The target is a DUF6922 domain-containing protein from Bacteroidota.

Target sequence: MDLPIRKELFWDINAAELDPVKHRRLIIERVFSLGTLDELRVILQFYGKEIIREEIMKVGYLDPKTFSFVVSYLKIPKTKMTCYIRKQLRPQHWT

Starting nanobody (VHH), numbered sequentially along the chain: QVQLVESGGGSVQAGGSLRLSCAASGSTSSILAKAWFRQAPGKGREGVAVIFLGRTYYDAVKGRFTISQDNAKNTLYLQMNSLKPEDTAMYYCAASADPSVLFGIFRSKYYQYWGQGTQVTVSS

Predicted complex (target, then binder):
């Protein structure tokens, strides 16, 4: 992968198979959740806001801090975020 | 809505150490960046150390200063070691709720909340 993103973020994929087009949702998710500021700036420049907006809305889980940043920066209503919808639909268990 | 109060400043000889504290109160859940800035006489405010999205970033003082936080106490710290006379400045705690801070985490214009400052004086 030609992007200056640490390979350590992608422990579950062979580095030779990591492709910025094929794996864009994974790359966006991992950099937003675990990336450095410089890595975040790289994907914002490479993908652009619109592609990132579309992909991040489909991510199944974001930690609360990353979720808050994403909603604020990309101006996404919480109700359009898959990770938010899935959290609201999960039953609360008393046990 | 966010109030910041610094403490821990003072006078110290070159080579010494100080630990600054910044107590935060109010609506802190929207804060994206927390920072220490400093301003020497006749100069602008310059960013020293920042916590942004749980990661630390340093400007010209890397290796001598350590930023940290205690979320349970809503407190930000700056540990300053190996102090030099050029570290003499008014030190400010700052916080940002503006996601545009990602474009300039060391730039004062992206920070909305400021403490009153605490003076650090390092004598030779």
């Amino acid at each position: 992968m030609d992007l200056p993103i640490r390979k350590e973020l992608f422990w579950d994929i062979n580095a030779a198979e990591l492709d910025p087009v094929k794996h864009r949702r994974l790359i966006i998710e991992r950099v937003f959740s675990l990336g450095t500021l410089d890595e975040l700036r790289v994907i914002l420049q490479f993908y652009g806001k619109e592609i990132i907006r579309e992909e991040i809305m489909k991510v199944g889980y974001l930690d609360p801090k990353t979720f808050s940043f994403v909603v604020s920066y990309l101006k996404i209503p919480k109700t359009k975020m898959t990770c938010y919808i899935r959290k609201q639909l999960r039953p609360q268990h008393w046990t | 809505q966010v109030q910041l109060v610094e403490s821990g400043g003072g006078s110290v000889q070159a080579g010494g150490s100080l630990r600054l504290s910044c107590a935060a109160s109010g609506s802190t859940s929207s804060i994206l960046a927390k920072a220490w800035f400093r301003q020497a006489p006749g100069k602008g405010r310059e960013g020293v150390a920042v916590i942004f999205l749980g990661r630390t970033y340093y400007d010209a003082v890397k290796g001598r200063f350590t930023i940290s936080q205690d979320n349970a106490k809503n407190t930000l710290y700056l540990q300053m070691n190996s102090l030099k006379p050029e570290d003499t400045a008014m030190y400010y705690c700052a916080a940002s709720a503006d996601p545009s801070v990602l474009f300039g985490i060391f730039r004062s214009k992206y920070y909305q909340y400021w403490g009153q400052g605490t003076q650090v004086t390092v004598s030779s």

The effect of each substitution is inferred from a computed model of the complex, so neither structures nor outcomes are measured.

## Variant 1: positions 32 and 54

L32→Y in the binder's CDR1 and G54→P in CDR2 together come out far behind the starting design in the prediction. L32 originally rests against the target's F69, while G54 only grazes target K65. The variant has no reliable modelled placement. Tyrosine adds bulk and a hydroxyl, and proline restricts the backbone, but their effects cannot be separated.

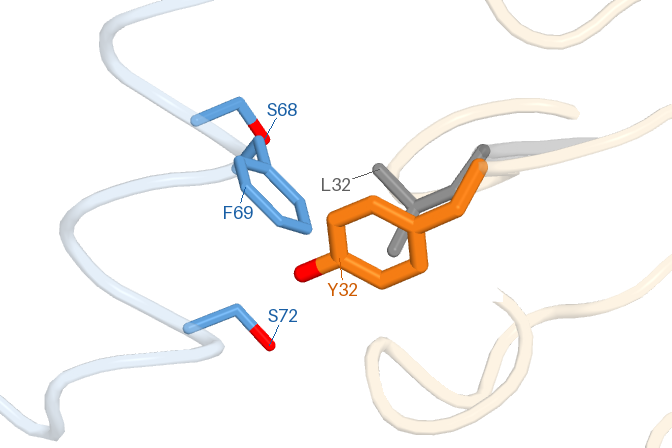
L32→Y overlaid on the earlier pose near target S68, F69 and S72, with the old side chain gray, the new one orange and target residues blue. Here and below, any dashes link polar atoms that lie close in one sampled model; a bond that most other predictions lack is treated as absent in the text.

## Variant 2: positions 55 and 108

With R55→G in CDR2 and S108→A in CDR3, the prediction is essentially unchanged, and the starting design remains the running best. R55 lies against the target loop at G35 and T36 and hydrogen-bonds to the backbone of L34 and G35, but also sits near the like-charged target R6. Glycine gives up these contacts, a loss perhaps offset by relief of that repulsion. Position 108 makes no consistent contact before or after.

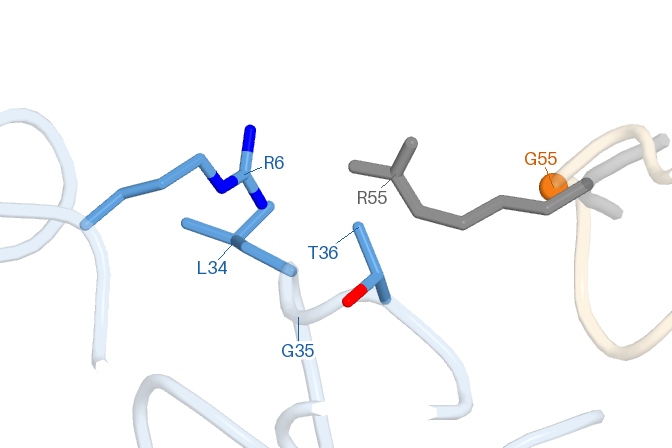
R55→G with target R6, L34, G35 and T36.

## Variant 3: position 102

L102→D in CDR3 gives a far poorer predicted binder. The leucine nestles against target L44, F69 and Y73, while its backbone hydrogen-bonds to target R41. With aspartate, the model finds no convincing complex. Burying a charge among these nonpolar groups is probably costly, even with an arginine nearby.

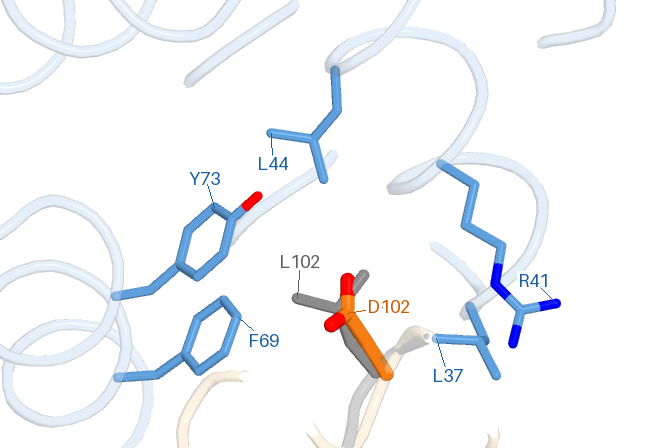
L102→D overlaid on the earlier pose near target L37, R41, L44, F69 and Y73.

## Variant 4: position 55

R55→T is computed to be strongly unfavorable, and the docking becomes uncertain. Threonine is probably too short to reproduce arginine's hydrogen bonds to target L34 and G35. Yet glycine lost them with little effect in variant 2, so the cause may instead be how a β-branched residue shapes CDR2.

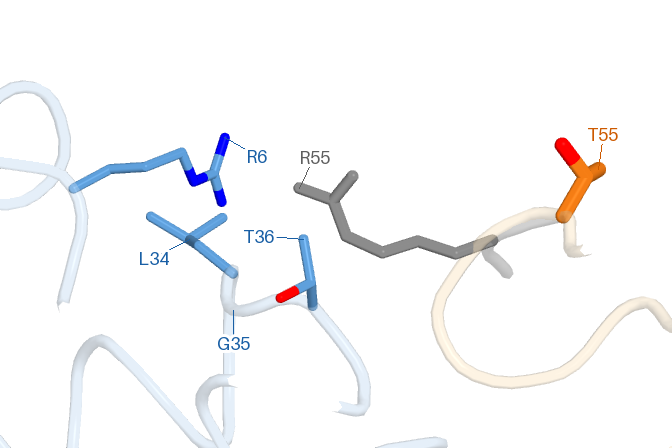
R55→T overlaid on the earlier pose near target R6, L34, G35 and T36.

## Variant 5: position 56

T56→S in CDR2 comes out far behind in the prediction. T56 has no persistent contact with the target, and the serine variant cannot be placed with confidence. The contacts do not explain so large an effect from removing a methyl group.

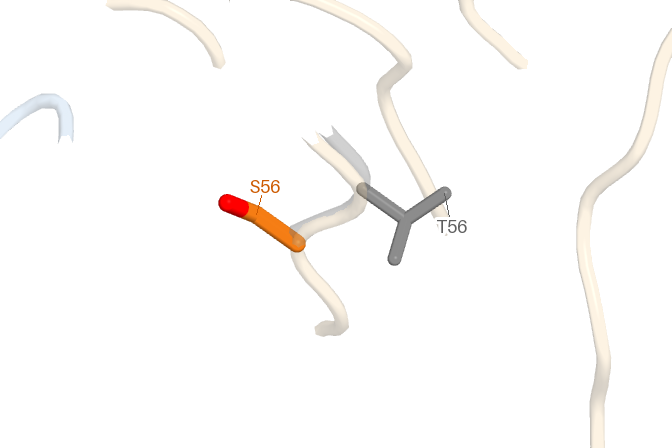
T56→S overlaid on the earlier pose, with no target residue close enough to draw.

## Variant 6: positions 53 and 55

Combining L53→D and R55→L in CDR2 makes a much poorer predicted binder, with no dependable pose. Aspartate puts a charge where L53 meets the ring of target F69, and the new leucine cannot donate arginine's side-chain hydrogen bonds to the target backbone. Either or both could be responsible.

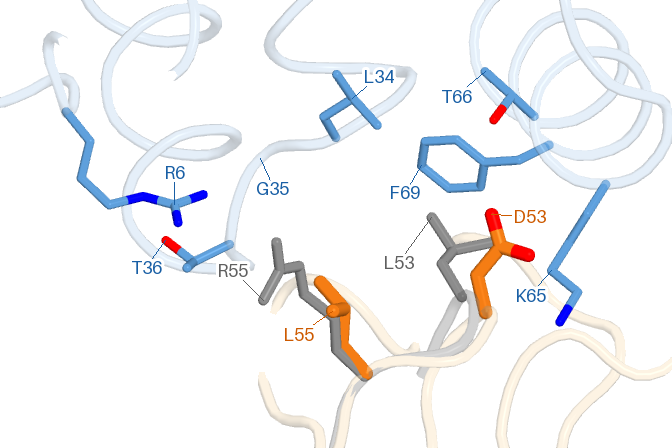
L53→D and R55→L overlaid on the earlier pose near target R6, L34, G35, T36, K65, T66 and F69.

## Variant 7: position 105

I105→W in CDR3 is computed to be unfavorable. The isoleucine leans on target L37, whereas the tryptophan variant has no well-defined placement. Both side chains are hydrophobic, which suggests that the broad indole ring is too large for this spot.

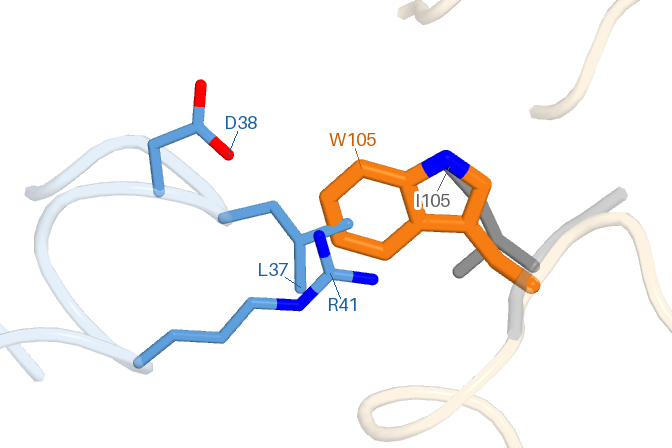
I105→W overlaid on the earlier pose near target L37, D38 and R41.

## Variant 8: positions 55 and 102

Pairing R55→G with L102→H puts the design far behind in the prediction and leaves its pose unresolved. Since R55→G was tolerated alongside S108→A, histidine is the likelier cause. Its flat, polar ring may be a poor replacement for leucine against target L44, F69 and Y73.

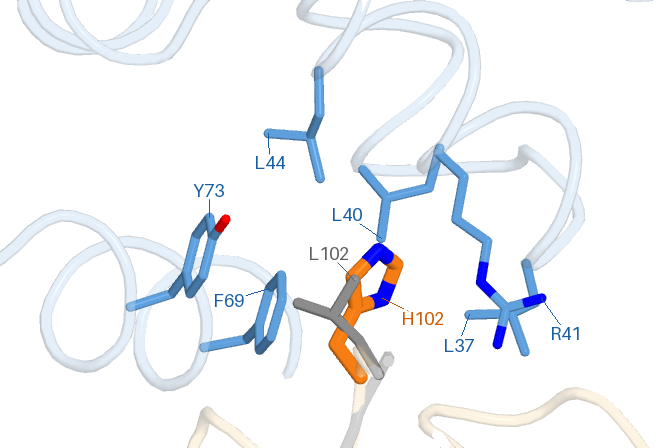
L102→H overlaid on the earlier pose near target L37, L40, R41, L44, F69 and Y73.

## Variant 9: positions 53 and 102

The variant carrying L53→I and L102→M is a poorer predicted binder. Both original leucines touch target F69, and the model cannot settle on a complex once they are replaced. Isoleucine moves a branch point and methionine is longer and more flexible, so shape may matter beyond hydrophobicity, though neither change is tested alone.

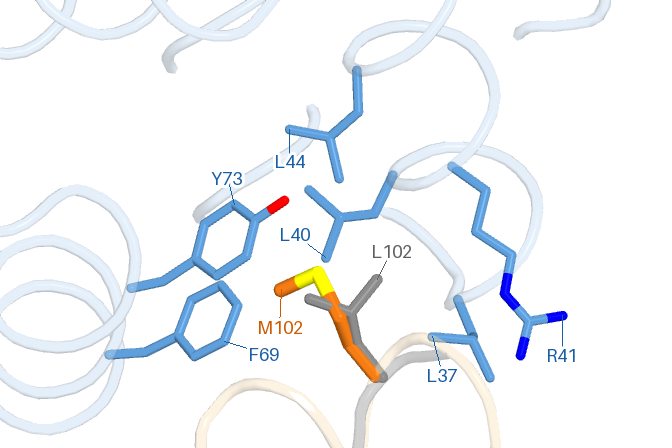
L102→M overlaid on the earlier pose near target L37, L40, R41, L44, F69 and Y73.

## Variant 10: position 102

L102→P comes out behind in the prediction, with no trustworthy pose. Proline probably cannot reach as far toward target L44, F69 and Y73 as leucine does. It also constrains the backbone, which might disturb the hydrogen bond to target R41.

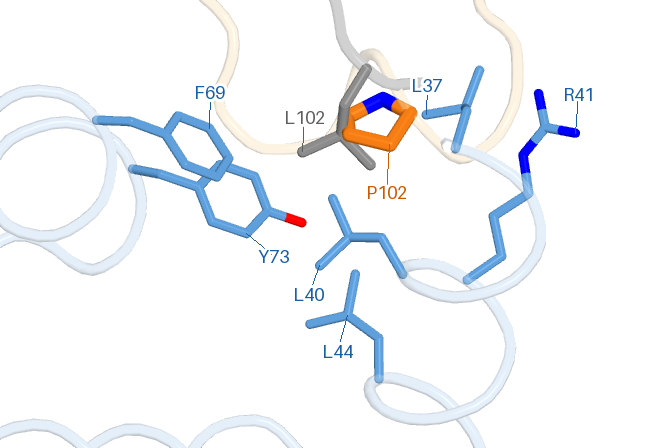
L102→P with target L37, L40, R41, L44, F69 and Y73.

## Variant 11: positions 102 and 105

Together, L102→V and I105→V are computed to be favorable, and both are carried into a new running best. V102 keeps target L44, F69 and the backbone hydrogen bond to R41, trading Y73 for L40. V105 still touches target L37.

Elsewhere, binder L32 picks up target S68, and binder F103 picks up L44. Binder R55 settles against target L34 and is no longer close to R6. The smaller side chains may let the binder seat more snugly, but the gain belongs to the pair.

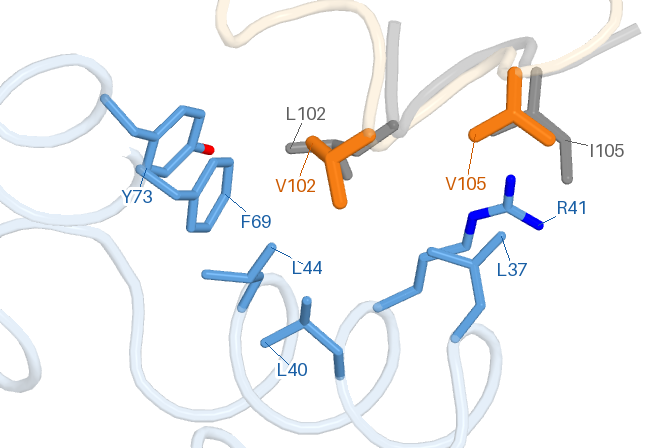
L102→V and I105→V with target L37, L40, R41, L44, F69 and Y73.

## Variant 12: positions 32 and 53

L32→N with L53→G is a far poorer predicted binder than the running best, and its position on the target is uncertain. L32 had covered target S68 and F69, and L53 had covered K65 and F69. Making one polar and removing the other's side chain probably strips nonpolar cover from F69.

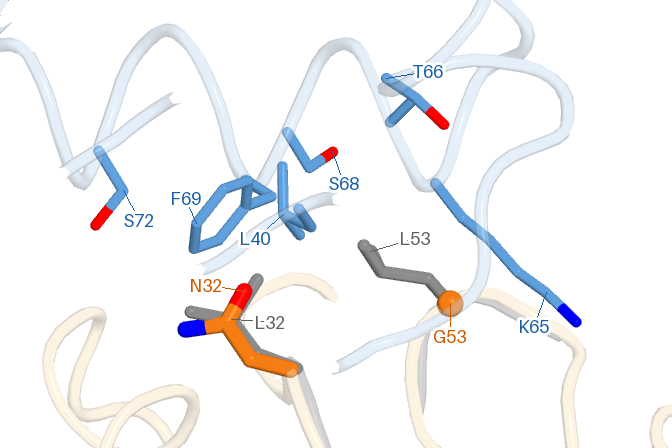
L32→N and L53→G overlaid on the earlier pose near target L40, K65, T66, S68, F69 and S72.

## Variant 13: positions 52 and 103

F52→Y in CDR2 and F103→L in CDR3 jointly come out far behind in the prediction. In the running best, F52 touches target L37 and F69, and F103 lies against R41, L44 and Y73. No reliable complex emerges with the substitutions. A hydroxyl in nonpolar surroundings or the loss of an aromatic face could each account for this.

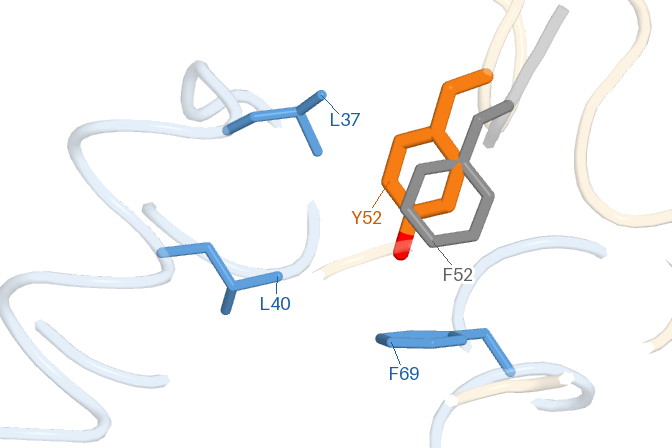
F52→Y with target L37, L40 and F69.

## Variant 14: positions 55 and 102

R55→T combined with the reversion V102→L is computed to be highly unfavorable, leaving no credible pose. Threonine replaces the arginine bonded to the backbone of target L34 and G35, and leucine adds bulk where valine meets L40, L44 and F69. R55→T was already damaging alone, while leucine served in the starting design, so threonine is the stronger suspect.

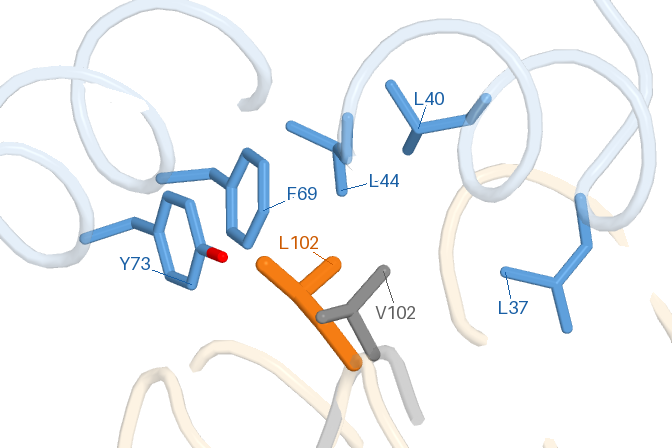
V102→L overlaid on the earlier pose near target L37, L40, L44, F69 and Y73.

## Variant 15: position 32

L32→F yields a better predicted binder and becomes the running best. Phenylalanine keeps leucine's contacts with target S68 and F69 and extends to S72, plausibly covering more of the helix while staying nonpolar. Binder F52 also gains target L40, although binder R55 stops resting on L34 and is again near R6. Tyrosine in variant 1 differs by only a hydroxyl, but the accompanying G54→P prevents a fair comparison.

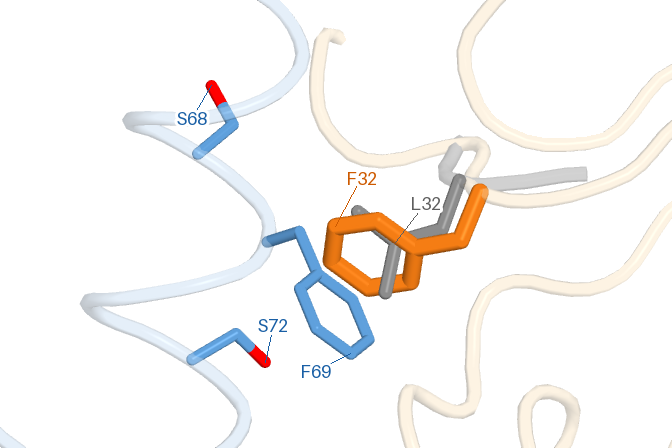
L32→F with target S68, F69 and S72.

## Variant 16: position 52

With F52→L, the design falls far behind the running best in the prediction. The phenylalanine bridges target L37, L40 and F69, and the leucine variant has no secure placement. A smaller, nonaromatic side chain probably cannot span that patch.

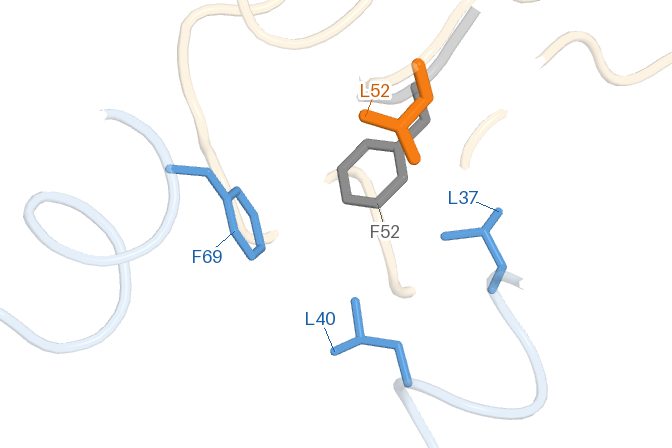
F52→L with target L37, L40 and F69.

## Variant 17: positions 57 and 102

Y57→Q in CDR2 and V102→I come out ahead in the prediction, and both are kept. Y57 touched target L37 and hydrogen-bonded to its backbone. Q57 still touches L37 but bonds to R41, a suitable partner for its amide oxygen. I102 retains target L40, F69 and the backbone bond to R41, exchanging L44 for L37.

Binder R55 shifts away from target R6, loses its bond to L34, gains bonds to the backbone of target V31 and F32, and now rests on L37. Binder F52 loses target L40. Neither substitution can be credited separately.

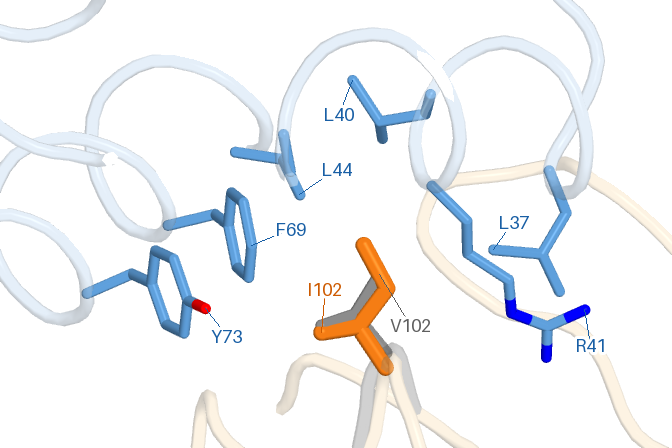
V102→I with target L37, L40, R41, L44, F69 and Y73.

## The resulting design

Variant 17 is the best overall, carrying L32→F, Y57→Q, L102→I and I105→V relative to the start. It is a far better predicted binder, with a confidently modelled interface.

Final sequence: QVQLVESGGGSVQAGGSLRLSCAASGSTSSIFAKAWFRQAPGKGREGVAVIFLGRTQYDAVKGRFTISQDNAKNTLYLQMNSLKPEDTAMYYCAASADPSVIFGVFRSKYYQYWGQGTQVTVSS

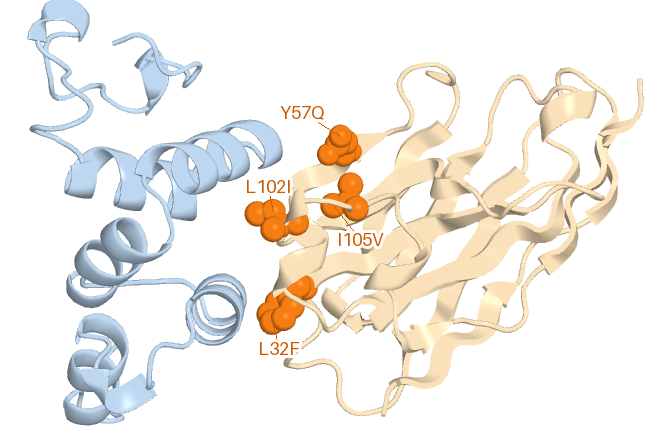
The final complex, with the target pale blue, the binder pale orange and side chains that differ from the start as orange spheres.

## What this target asks of a binder

The predictions favor well-fitted nonpolar side chains on the helical surface around target L37, L40 and F69. Binder F32, F52, L53, P99 and I102 converge on F69, while binder F103 covers target R41, L44 and Q45. Phenylalanine is preferred to leucine at binder positions 32 and 52. Position 102 does best with valine or isoleucine, and 105 with valine, though each was introduced in a pair.

Polar groups fit where they have partners: binder Q57 and the backbone of I102 bond to target R41, and binder R55 bonds to the backbone of target V31, F32 and G35.

The predictions disfavor aspartate or proline at binder position 102, threonine at 55 and tryptophan at 105. Paired substitutions also caution against polar replacements at 32, 53 and 102. Binder T56 is best retained, although its contacts do not show why.